# Redesigning an antibody Fv against a Lachnospiraceae helix-turn-helix protein

The target was a helix-turn-helix protein from Lachnospiraceae, or one domain of it: MDYPVIDIEGTGIHIRDLIRESGHTVTEVSEYLGTSTSLVYRYIRGEVLPSIDRIVALSVYLEVSIDDIIAVE

The starting Fv, numbered sequentially along each chain, was: VH: EVQLVQSGAEVKKPGSSVKVSCKASGYTFTHNYYSWVRQAPGQGLEWMGVINTKNGKTNYAQKFQGRVTITADESTSTAYMELSSLRSEDTAVYYCARTDTPDPFALSYWGQGTLVTVSS VL: NFMLTQPHSVSESPGKTVTISCTRSSGDIADSAVQWYQQRPGSAPTTVIYEDMFRQSGVPDRFSGSIDSSSNSASLTISGLKTEDEADYYCQSNDDSLKVAVFGGGTKLTVL

Backbone model:
Amino acid sequence: MDYPVIDIEGTGIHIRDLIRESGHTVTEVSEYLGTSTSLVYRYIRGEVLPSIDRIVALSVYLEVSIDDIIAVE
Amino acid sequence: EVQLVQSGAEVKKPGSSVKVSCKASGYTFTHNYYSWVRQAPGQGLEWMGVINTKNGKTNYAQKFQGRVTITADESTSTAYMELSSLRSEDTAVYYCARTDTPDPFALSYWGQGTLVTVSS
Amino acid sequence: NFMLTQPHSVSESPGKTVTISCTRSSGDIADSAVQWYQQRPGSAPTTVIYEDMFRQSGVPDRFSGSIDSSSNSASLTISGLKTEDEADYYCQSNDDSLKVAVFGGGTKLTVL
């Protein structure tokens, strides 16, 4: 039985594209999440996966489903 | 394909103003950022300011604060940059650029440039 | 605000690899995105790299970007150099607190 594996680079690309489509900026997203802009750029670059609570927050802020954010291999 | 077409070259006297236009095609004039960058002869690129076309908010480099006005007209997909109290050191090629990323300062597409010459 | 420092010029032979550096004077390079622009003589700039490492559409994959927090710098790397790569290259970032963009001084790349 194979488990799905999260594509961290693909998830980062989704986050970049979803922020762009929303008309928001990285700064606005970081303010909403209560994080640094540096951390949001790390998500986009695929250096770190957002925590579950931040993925949920992103889905609410950007008005998308969690499935739109997470990429799976 | 996104294209930015700027107005033609201008020759101005010191103390006057210039207004350069930048018309976008291949993209709607919503949810987007336009920046203006200039380049004096033989010099590097110098950022002047940005407008958020969704809400009309602007930010300007301190050097140009009080002399530059950036505006946009959604109905014509056109951004404008007006620079007042012109001096000879304002002689430069003025570029418009449009953002298509979450970073409003990332310049994705560039206009062809508009030469403004300030001389007596 | 901070400054971005680039070498004035670099040169290298066709087929080789060159790296152009962009060092931030204060604050952390990773706090903002870094862009790279190419400007051929007599032409408007074009975007080659945005947000540190992503290539603009139509840019060959021999162009790559990176950042390094330990040296507080960004780098543009061009492999398999071609004579058409001869141009001026500018790095650019932003001061998020002042909401302004900052350009590097530019680097002239010569392909001999």

All structures and outcomes here were predicted by computation, and none was measured at the bench.

## VH Y33H and VL D31M/F54Q

The first variant changed VH Y33 in CDR-H1, which rested on target T25; VL D31 in CDR-L1, whose backbone hydrogen-bonded to target T37; and VL F54 in CDR-L2, which lay against target R16 and I44. By the model, it was less likely to bind than the start, which remained the incumbent. No reliable binding mode emerged, perhaps because both aromatic side chains gave way to smaller, more polar ones.

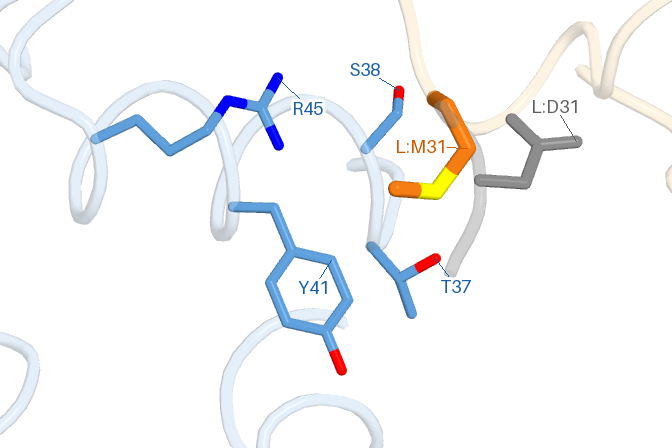
VL D31M is shown with the old side chain gray, the new one orange, and target T37, S38, Y41 and R45 blue. In every panel, a dashed line is a polar contact in that particular model; the description keeps to bonds found in a majority of the models.

## VH T101S and VL A30G/F54Y/N94A

VL F54, against target R16 and I44, received a hydroxyl. The other changes trimmed VH T101, which grazed target R20; VL A30, which skimmed target S38, Y41 and R45; and VL N94, which had no steady partner. This variant was superior by the score and became the incumbent.

VL Y54 kept target R16 but not I44, and VL M53 left target R45. Meanwhile VL E51 gained a salt bridge to target R16, and VH H31 settled against target G23. The trimmed residues gained no contacts, so a small resettling of the Fv may explain the benefit.

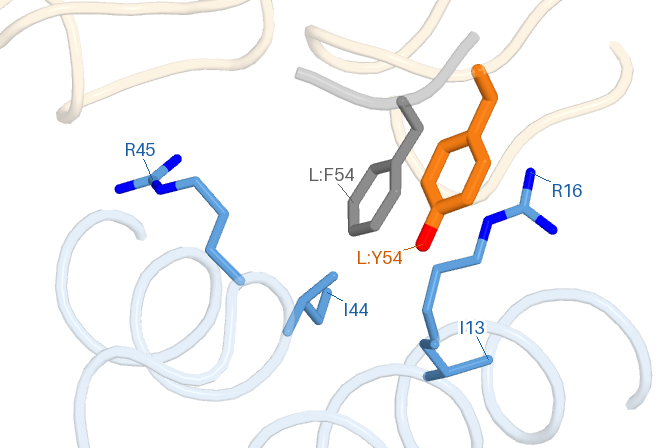
VL F54Y is shown with target I13, R16, I44 and R45.

## VH T30L/H31E/Y33T/D100Y

In CDR-H1, VH T30 brushed target R20 and G23, VH H31 packed against both and hydrogen-bonded to the target H24 backbone, and VH Y33 covered target T25. In CDR-H3, VH D100 formed a salt bridge with target R20. The model found the variant far less likely to bind and could not place it confidently. Losing the charge pair together with its neighboring packing was a plausible cause.

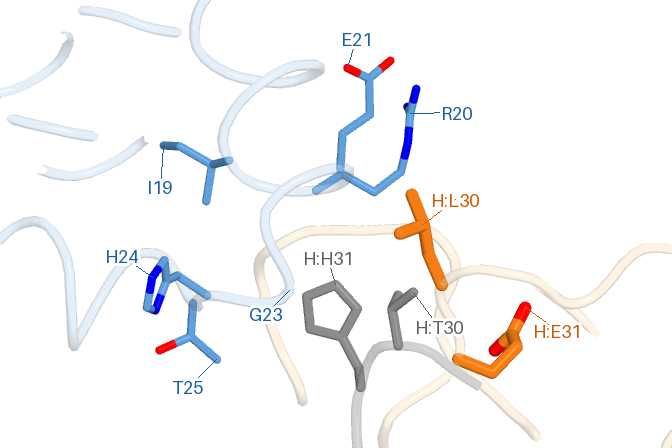
VH T30L/H31E appears beside target R20, G23, H24 and T25.

## VH T30S/D100L and VL D52L/D96L

Serine replaced the peripheral VH T30, and leucine replaced three aspartates: VH D100, paired with target R20; VL D52, paired with target R45; and VL D96 in CDR-L3, which hydrogen-bonded to target T27 and leaned on T37. The result was far inferior by the score, with no dependable pose. Leucine cannot balance arginine's charge, which probably contributed.

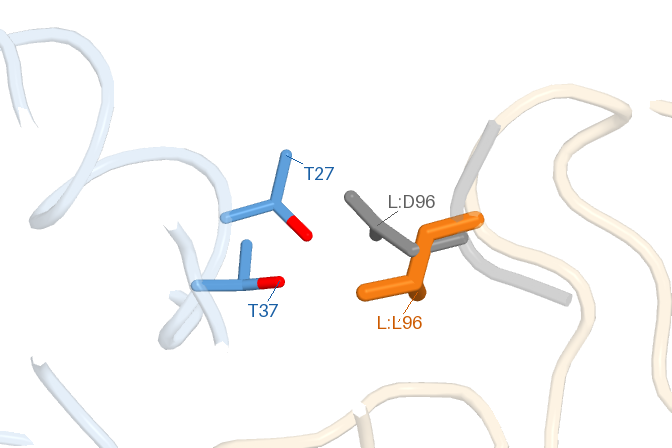
VL D96L is drawn with target T27 and T37.

## VH P102S and VL S32E/D96S/K99Y

VH P102 sat against target I19 and R20, with a main-chain hydrogen bond to target V26. VL D96 engaged target T27 and T37, while VL S32 and VL K99 just reached target Y41 and T27, respectively. Binding became much less likely, by the model, and the orientation was uncertain. Serine at VH 102 may have offered too little nonpolar surface, though that change was not isolated.

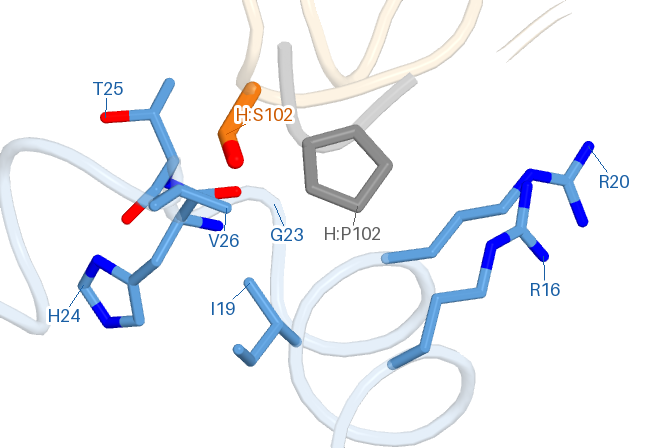
VH P102S is shown among target R16, I19, R20 and V26.

## VL S32R/A33S/D52E

VL S32 grazed target Y41, VL A33 packed against it, and VL D52 paired with target R45. By the score, this variant was inferior to the incumbent. VL E52 kept the salt bridge and added packing, and VH D103 gained a hydrogen bond to target Y41, but VL R32 and VL S33 made only glancing contacts. Looser packing on that tyrosine may have outweighed the gains.

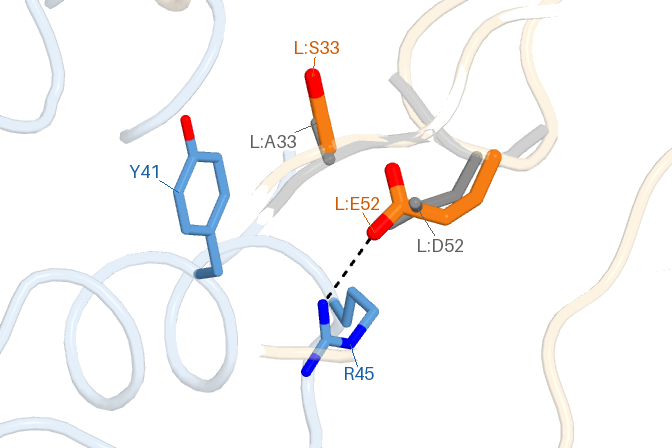
VL A33S/D52E appears with target Y41 and R45.

## VH D100E/P102K/D103N and VL D31N

These changes lengthened VH D100, the partner of target R20, and put lysine where VH P102 met target I19, R20 and V26. They also neutralized VH D103, near target Y41, and VL D31, now hydrogen-bonded to target S38. The variant was far less likely to bind, by the model, and yielded no convincing complex. Adding a lysine and removing acids probably suited this arginine-rich surface poorly.

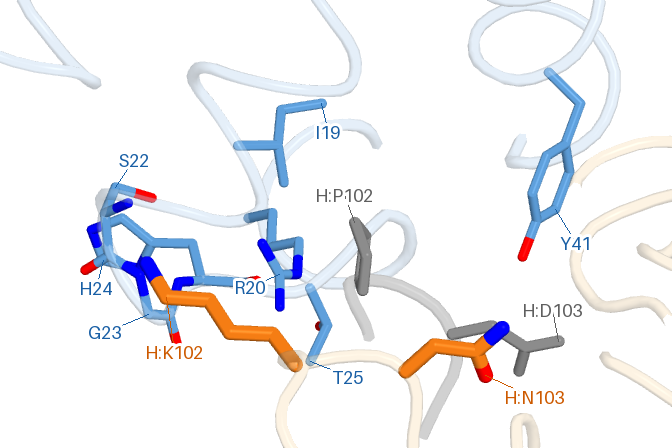
VH P102K/D103N is drawn with target I19, R20, T25 and Y41.

## VH H31Q/D103Y and VL Y50Q/E51Q

VH H31 contacted target R20, G23 and H24, and VH D103 skimmed target Y41. Framework VL Y50 brushed target R16, with which VL E51 formed a salt bridge. The combination proved inferior by the score. VH Y103 packed against target Y41, but VH Q31 lost target R20, and VL Q51 offered target R16 only a hydrogen bond. Poorer engagement of the arginines was the likely cost.

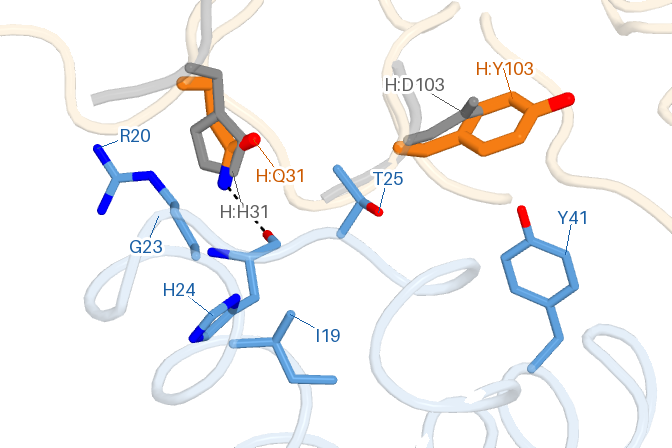
VH H31Q/D103Y is shown with target R20, G23, H24 and Y41.

## VH H31N/P102L and VL A33S

Asparagine replaced VH H31 beside target R20, G23 and H24, leucine replaced VH P102 on target I19 and R20, and serine replaced VL A33 on target Y41. The model rated this variant far more likely to bind, and it became the incumbent.

VH L102 packed against target R16, I19 and V26 and kept the main-chain bond, while VH N31 had no steady contact. VL S33 stayed on target Y41, VL D28 gained a salt bridge to target R42, and the VL S32 backbone bonded to target R45. Leucine plausibly filled the nonpolar patch better than proline, although the three changes shared the credit.

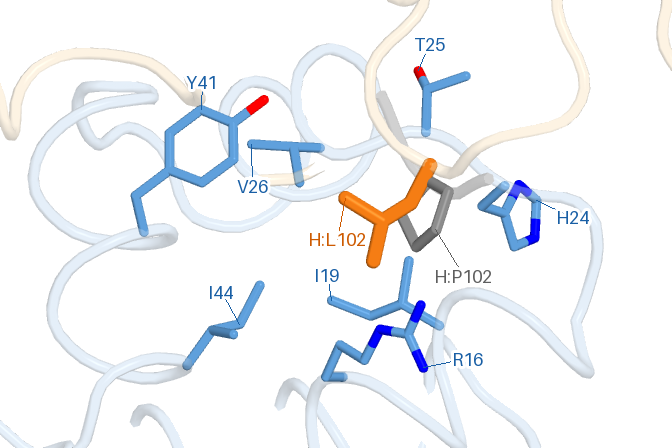
VH P102L appears among target R16, I19, V26 and I44.

## VH D100S and VL S32A/D96E

VH D100 held target R20 through both a salt bridge and a backbone hydrogen bond. VL S32 bonded to target R45, and VL D96 to target T37. By the score, the variant was greatly inferior. VH S100 kept only the backbone bond, VL A32 lost its hydrogen bond, and VL E96 moved its own to target T27. The missing charge pair seemed the likeliest cause.

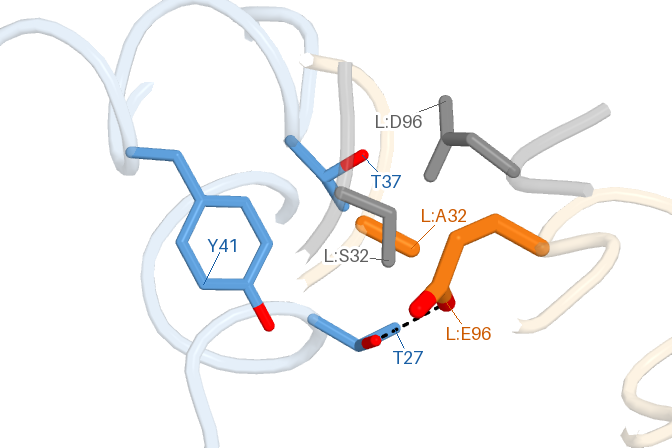
VL S32A/D96E is drawn with target T27, T37 and Y41.

## VH L102I and VL S32A/M53K/S97D

VH L102, on target R16, I19 and V26, became its β-branched isomer. VL S32 had a backbone bond to target R45, whereas VL M53 and VL S97 had no steady partners. Superior by the score, this variant took over as incumbent.

VH I102 added target R20 to its packing, and VL K53 and VL D97 stayed clear of the target. VL A32 lost the backbone bond, and VL D28 its bridge to target R42. A better fit of isoleucine may have outweighed those losses, though indirect effects of the new charges were also possible.

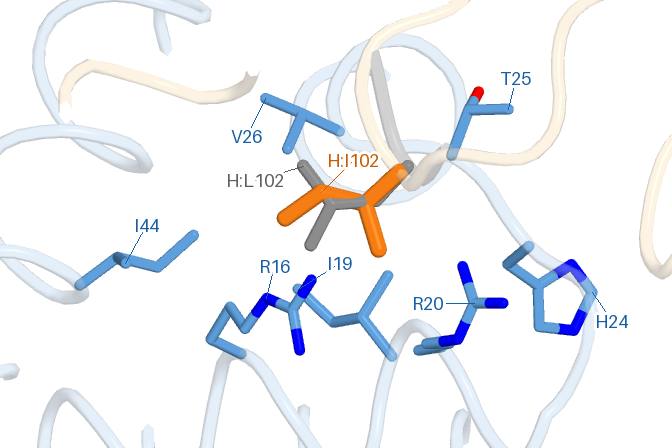
VH L102I is shown among target R16, I19, R20 and V26.

## VH S101T and VL S33A/Y54F

Three residues reverted to the start: VH S101, grazing target R20 and T25; VL S33, against target Y41; and VL Y54, now only brushing target R16. The score was essentially unchanged, and the incumbent stayed. Local contacts were similar, suggesting these hydroxyl and methyl differences mattered little here. VH D100 lost its salt bridge without evident penalty, which the contacts did not explain.

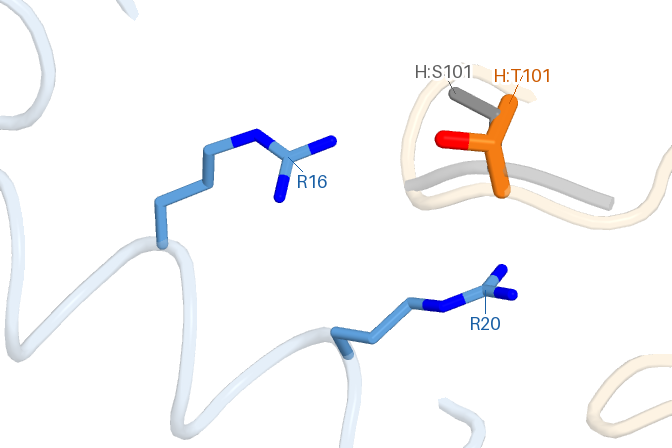
VH S101T appears beside target R16 and R20.

## VH T30L and VL S33N/D96S

VH T30 skimmed target R20 and G23, VL S33 lay on target Y41, and VL D96 packed and hydrogen-bonded with target T37. By the model, the variant was about as likely to bind, and it was not kept. VL N33 preserved the packing, while VH L30 and VL S96 largely disengaged. New hydrogen bonds, from VH Y33 to target T25 and VH N52 to target E28, may have compensated.

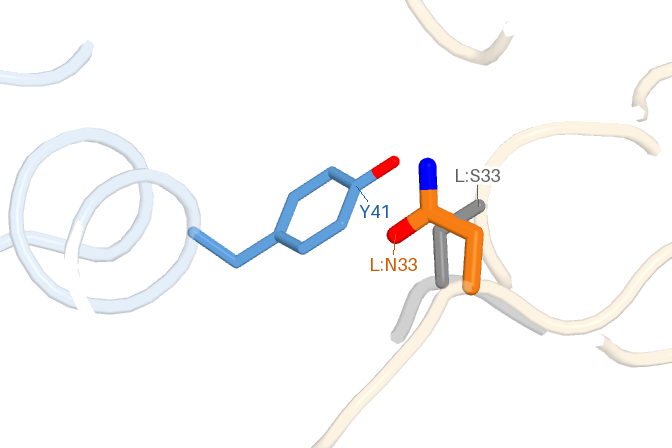
VL S33N is drawn with target Y41.

## VH Y33H/T53P/D100S

VH Y33 rested on target T25, VH D100 held target R20, and VH T53 in CDR-H2 had no steady contact. Changing them gave a far inferior score. VH S100 let go of the arginine, VH H33 scarcely reached target T25, and VH P53 remained unengaged. VH N31 lost the packing it had acquired on target T25, and VH I102 lost target R16, suggesting a wider loosening of VH.

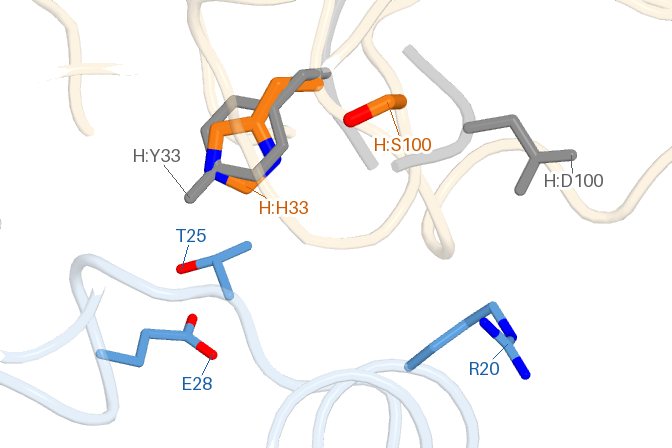
VH Y33H/D100S is shown with target R20, T25 and E28.

## VH K54H/D100W and VL A32I/E51Q

VH D100 and VL E51 paired with target R20 and R16, respectively. VH K54 just reached target E28, and VL A32 brushed target Y41 and R45. The model judged binding far less likely and found no trustworthy pose. Removing the acids facing arginines one helical turn apart probably hurt, and tryptophan may have added crowding.

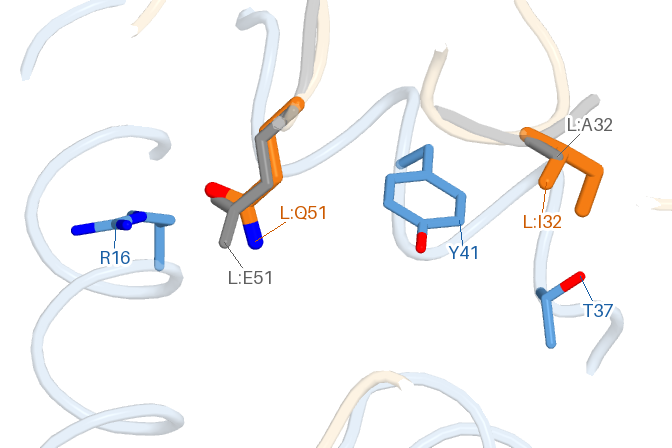
VL A32I/E51Q appears with target R16, T37 and Y41.

## VL D31L/S33G/E51Q/D96R

VL D31 and VL D96 hydrogen-bonded to target S38 and T37, respectively, while VL S33 met target Y41 and VL E51 paired with target R16. This variant came out far inferior by the score, with its placement unresolved. Removing three acids and adding an arginine likely worked against the target's positive charge.

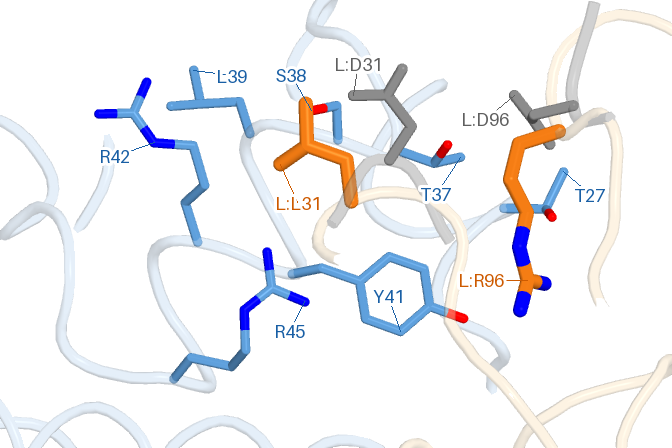
VL D31L/D96R is drawn with target T27, T37, S38 and R42.

## VH D100S/S108L and VL S33N/A101G

VH D100 engaged target R20 and VL S33 target Y41, while VH S108 and VL A101, in the CDR3 loops, lacked steady contacts. By the model, the variant was less likely to bind. VL N33 again kept its packing, but VH S100 only grazed the arginine, pointing to the lost aspartate as the probable cause.

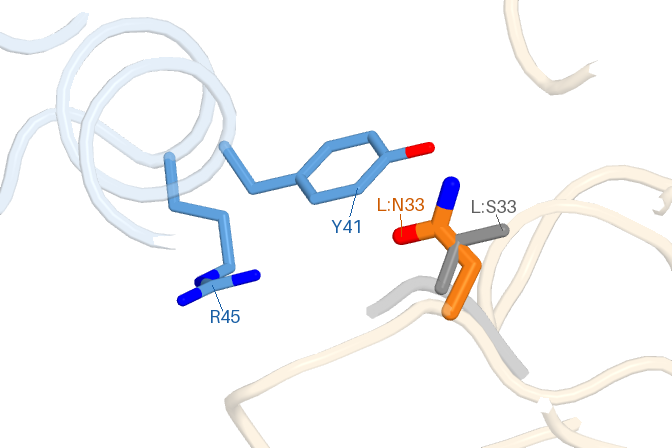
VL S33N is shown beside target Y41 and R45.

## VH N31H/S101T/D103F

VH N31 lay against target T25, VH S101 brushed target R20 and T25, and VH D103 skimmed target Y41. The score placed this variant below the incumbent. VH F103 packed against target V26 and Y41, VL D28 and VL D31 gained salt bridges to target R42, and VL D52 bonded to target Y41. However, VH H31 left target T25, and VL D31 lost its bond to target S38. The contacts alone did not explain the decline.

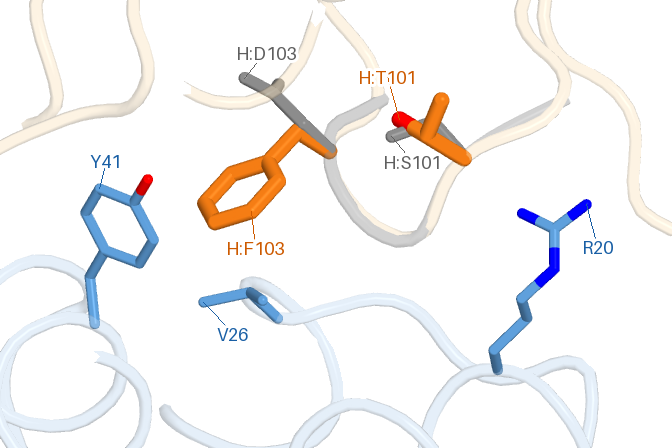
VH S101T/D103F appears with target R20, V26 and Y41.

## The design carrying VH H31N/T101S/P102I and VL A30G/S32A/A33S/M53K/F54Y/N94A/S97D

The overall best was the variant that introduced VH L102I and VL S32A/M53K/S97D. It had a confidently predicted interface and was far more likely to bind than the start, by the model.

Its sequence was: VH: EVQLVQSGAEVKKPGSSVKVSCKASGYTFTNNYYSWVRQAPGQGLEWMGVINTKNGKTNYAQKFQGRVTITADESTSTAYMELSSLRSEDTAVYYCARTDSIDPFALSYWGQGTLVTVSS VL: NFMLTQPHSVSESPGKTVTISCTRSSGDIGDASVQWYQQRPGSAPTTVIYEDKYRQSGVPDRFSGSIDSSSNSASLTISGLKTEDEADYYCQSADDDLKVAVFGGGTKLTVL

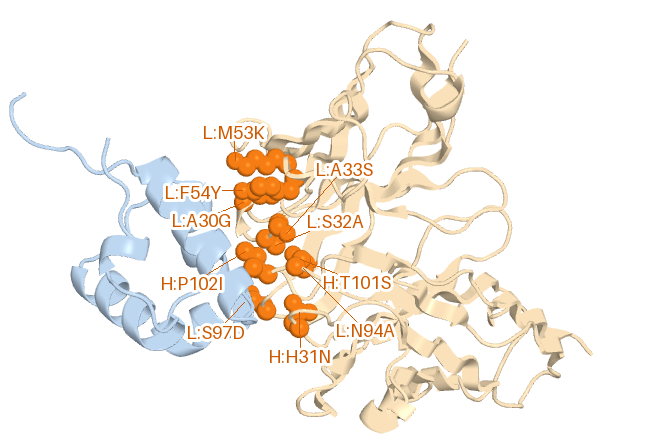
The whole complex shows the target in pale blue and the Fv in pale orange, with side chains that differ from the start as orange spheres.

## What this target wants from a binder

The predictions favored acids facing the target's arginines: VH D100 at target R20, VL E51 at target R16 and VL D52 at target R45. Every variant replacing one of them fared worse, although always alongside other changes. They also favored a branched aliphatic residue at VH 102, leucine or isoleucine, covering target R16, I19 and V26 while its main chain bonded to that valine.

Around this core, the favored design placed VH N31 and VH Y33 on target T25, VL D31 and VL D96 on target S38 and T37, and the VL G30 backbone and framework VL I67 on target R45. Alanine, serine or asparagine at VL 33 could each pack against target Y41, and serine at VL 96 was tolerated in one combination.

The predictions disfavored combinations that stripped away several acids, put lysine or arginine into the interface, made VH 102 polar or shrank VH Y33. Variants with an aromatic residue at VH 103 also fell short despite added packing, so extra contact alone did not make predicted binding more likely.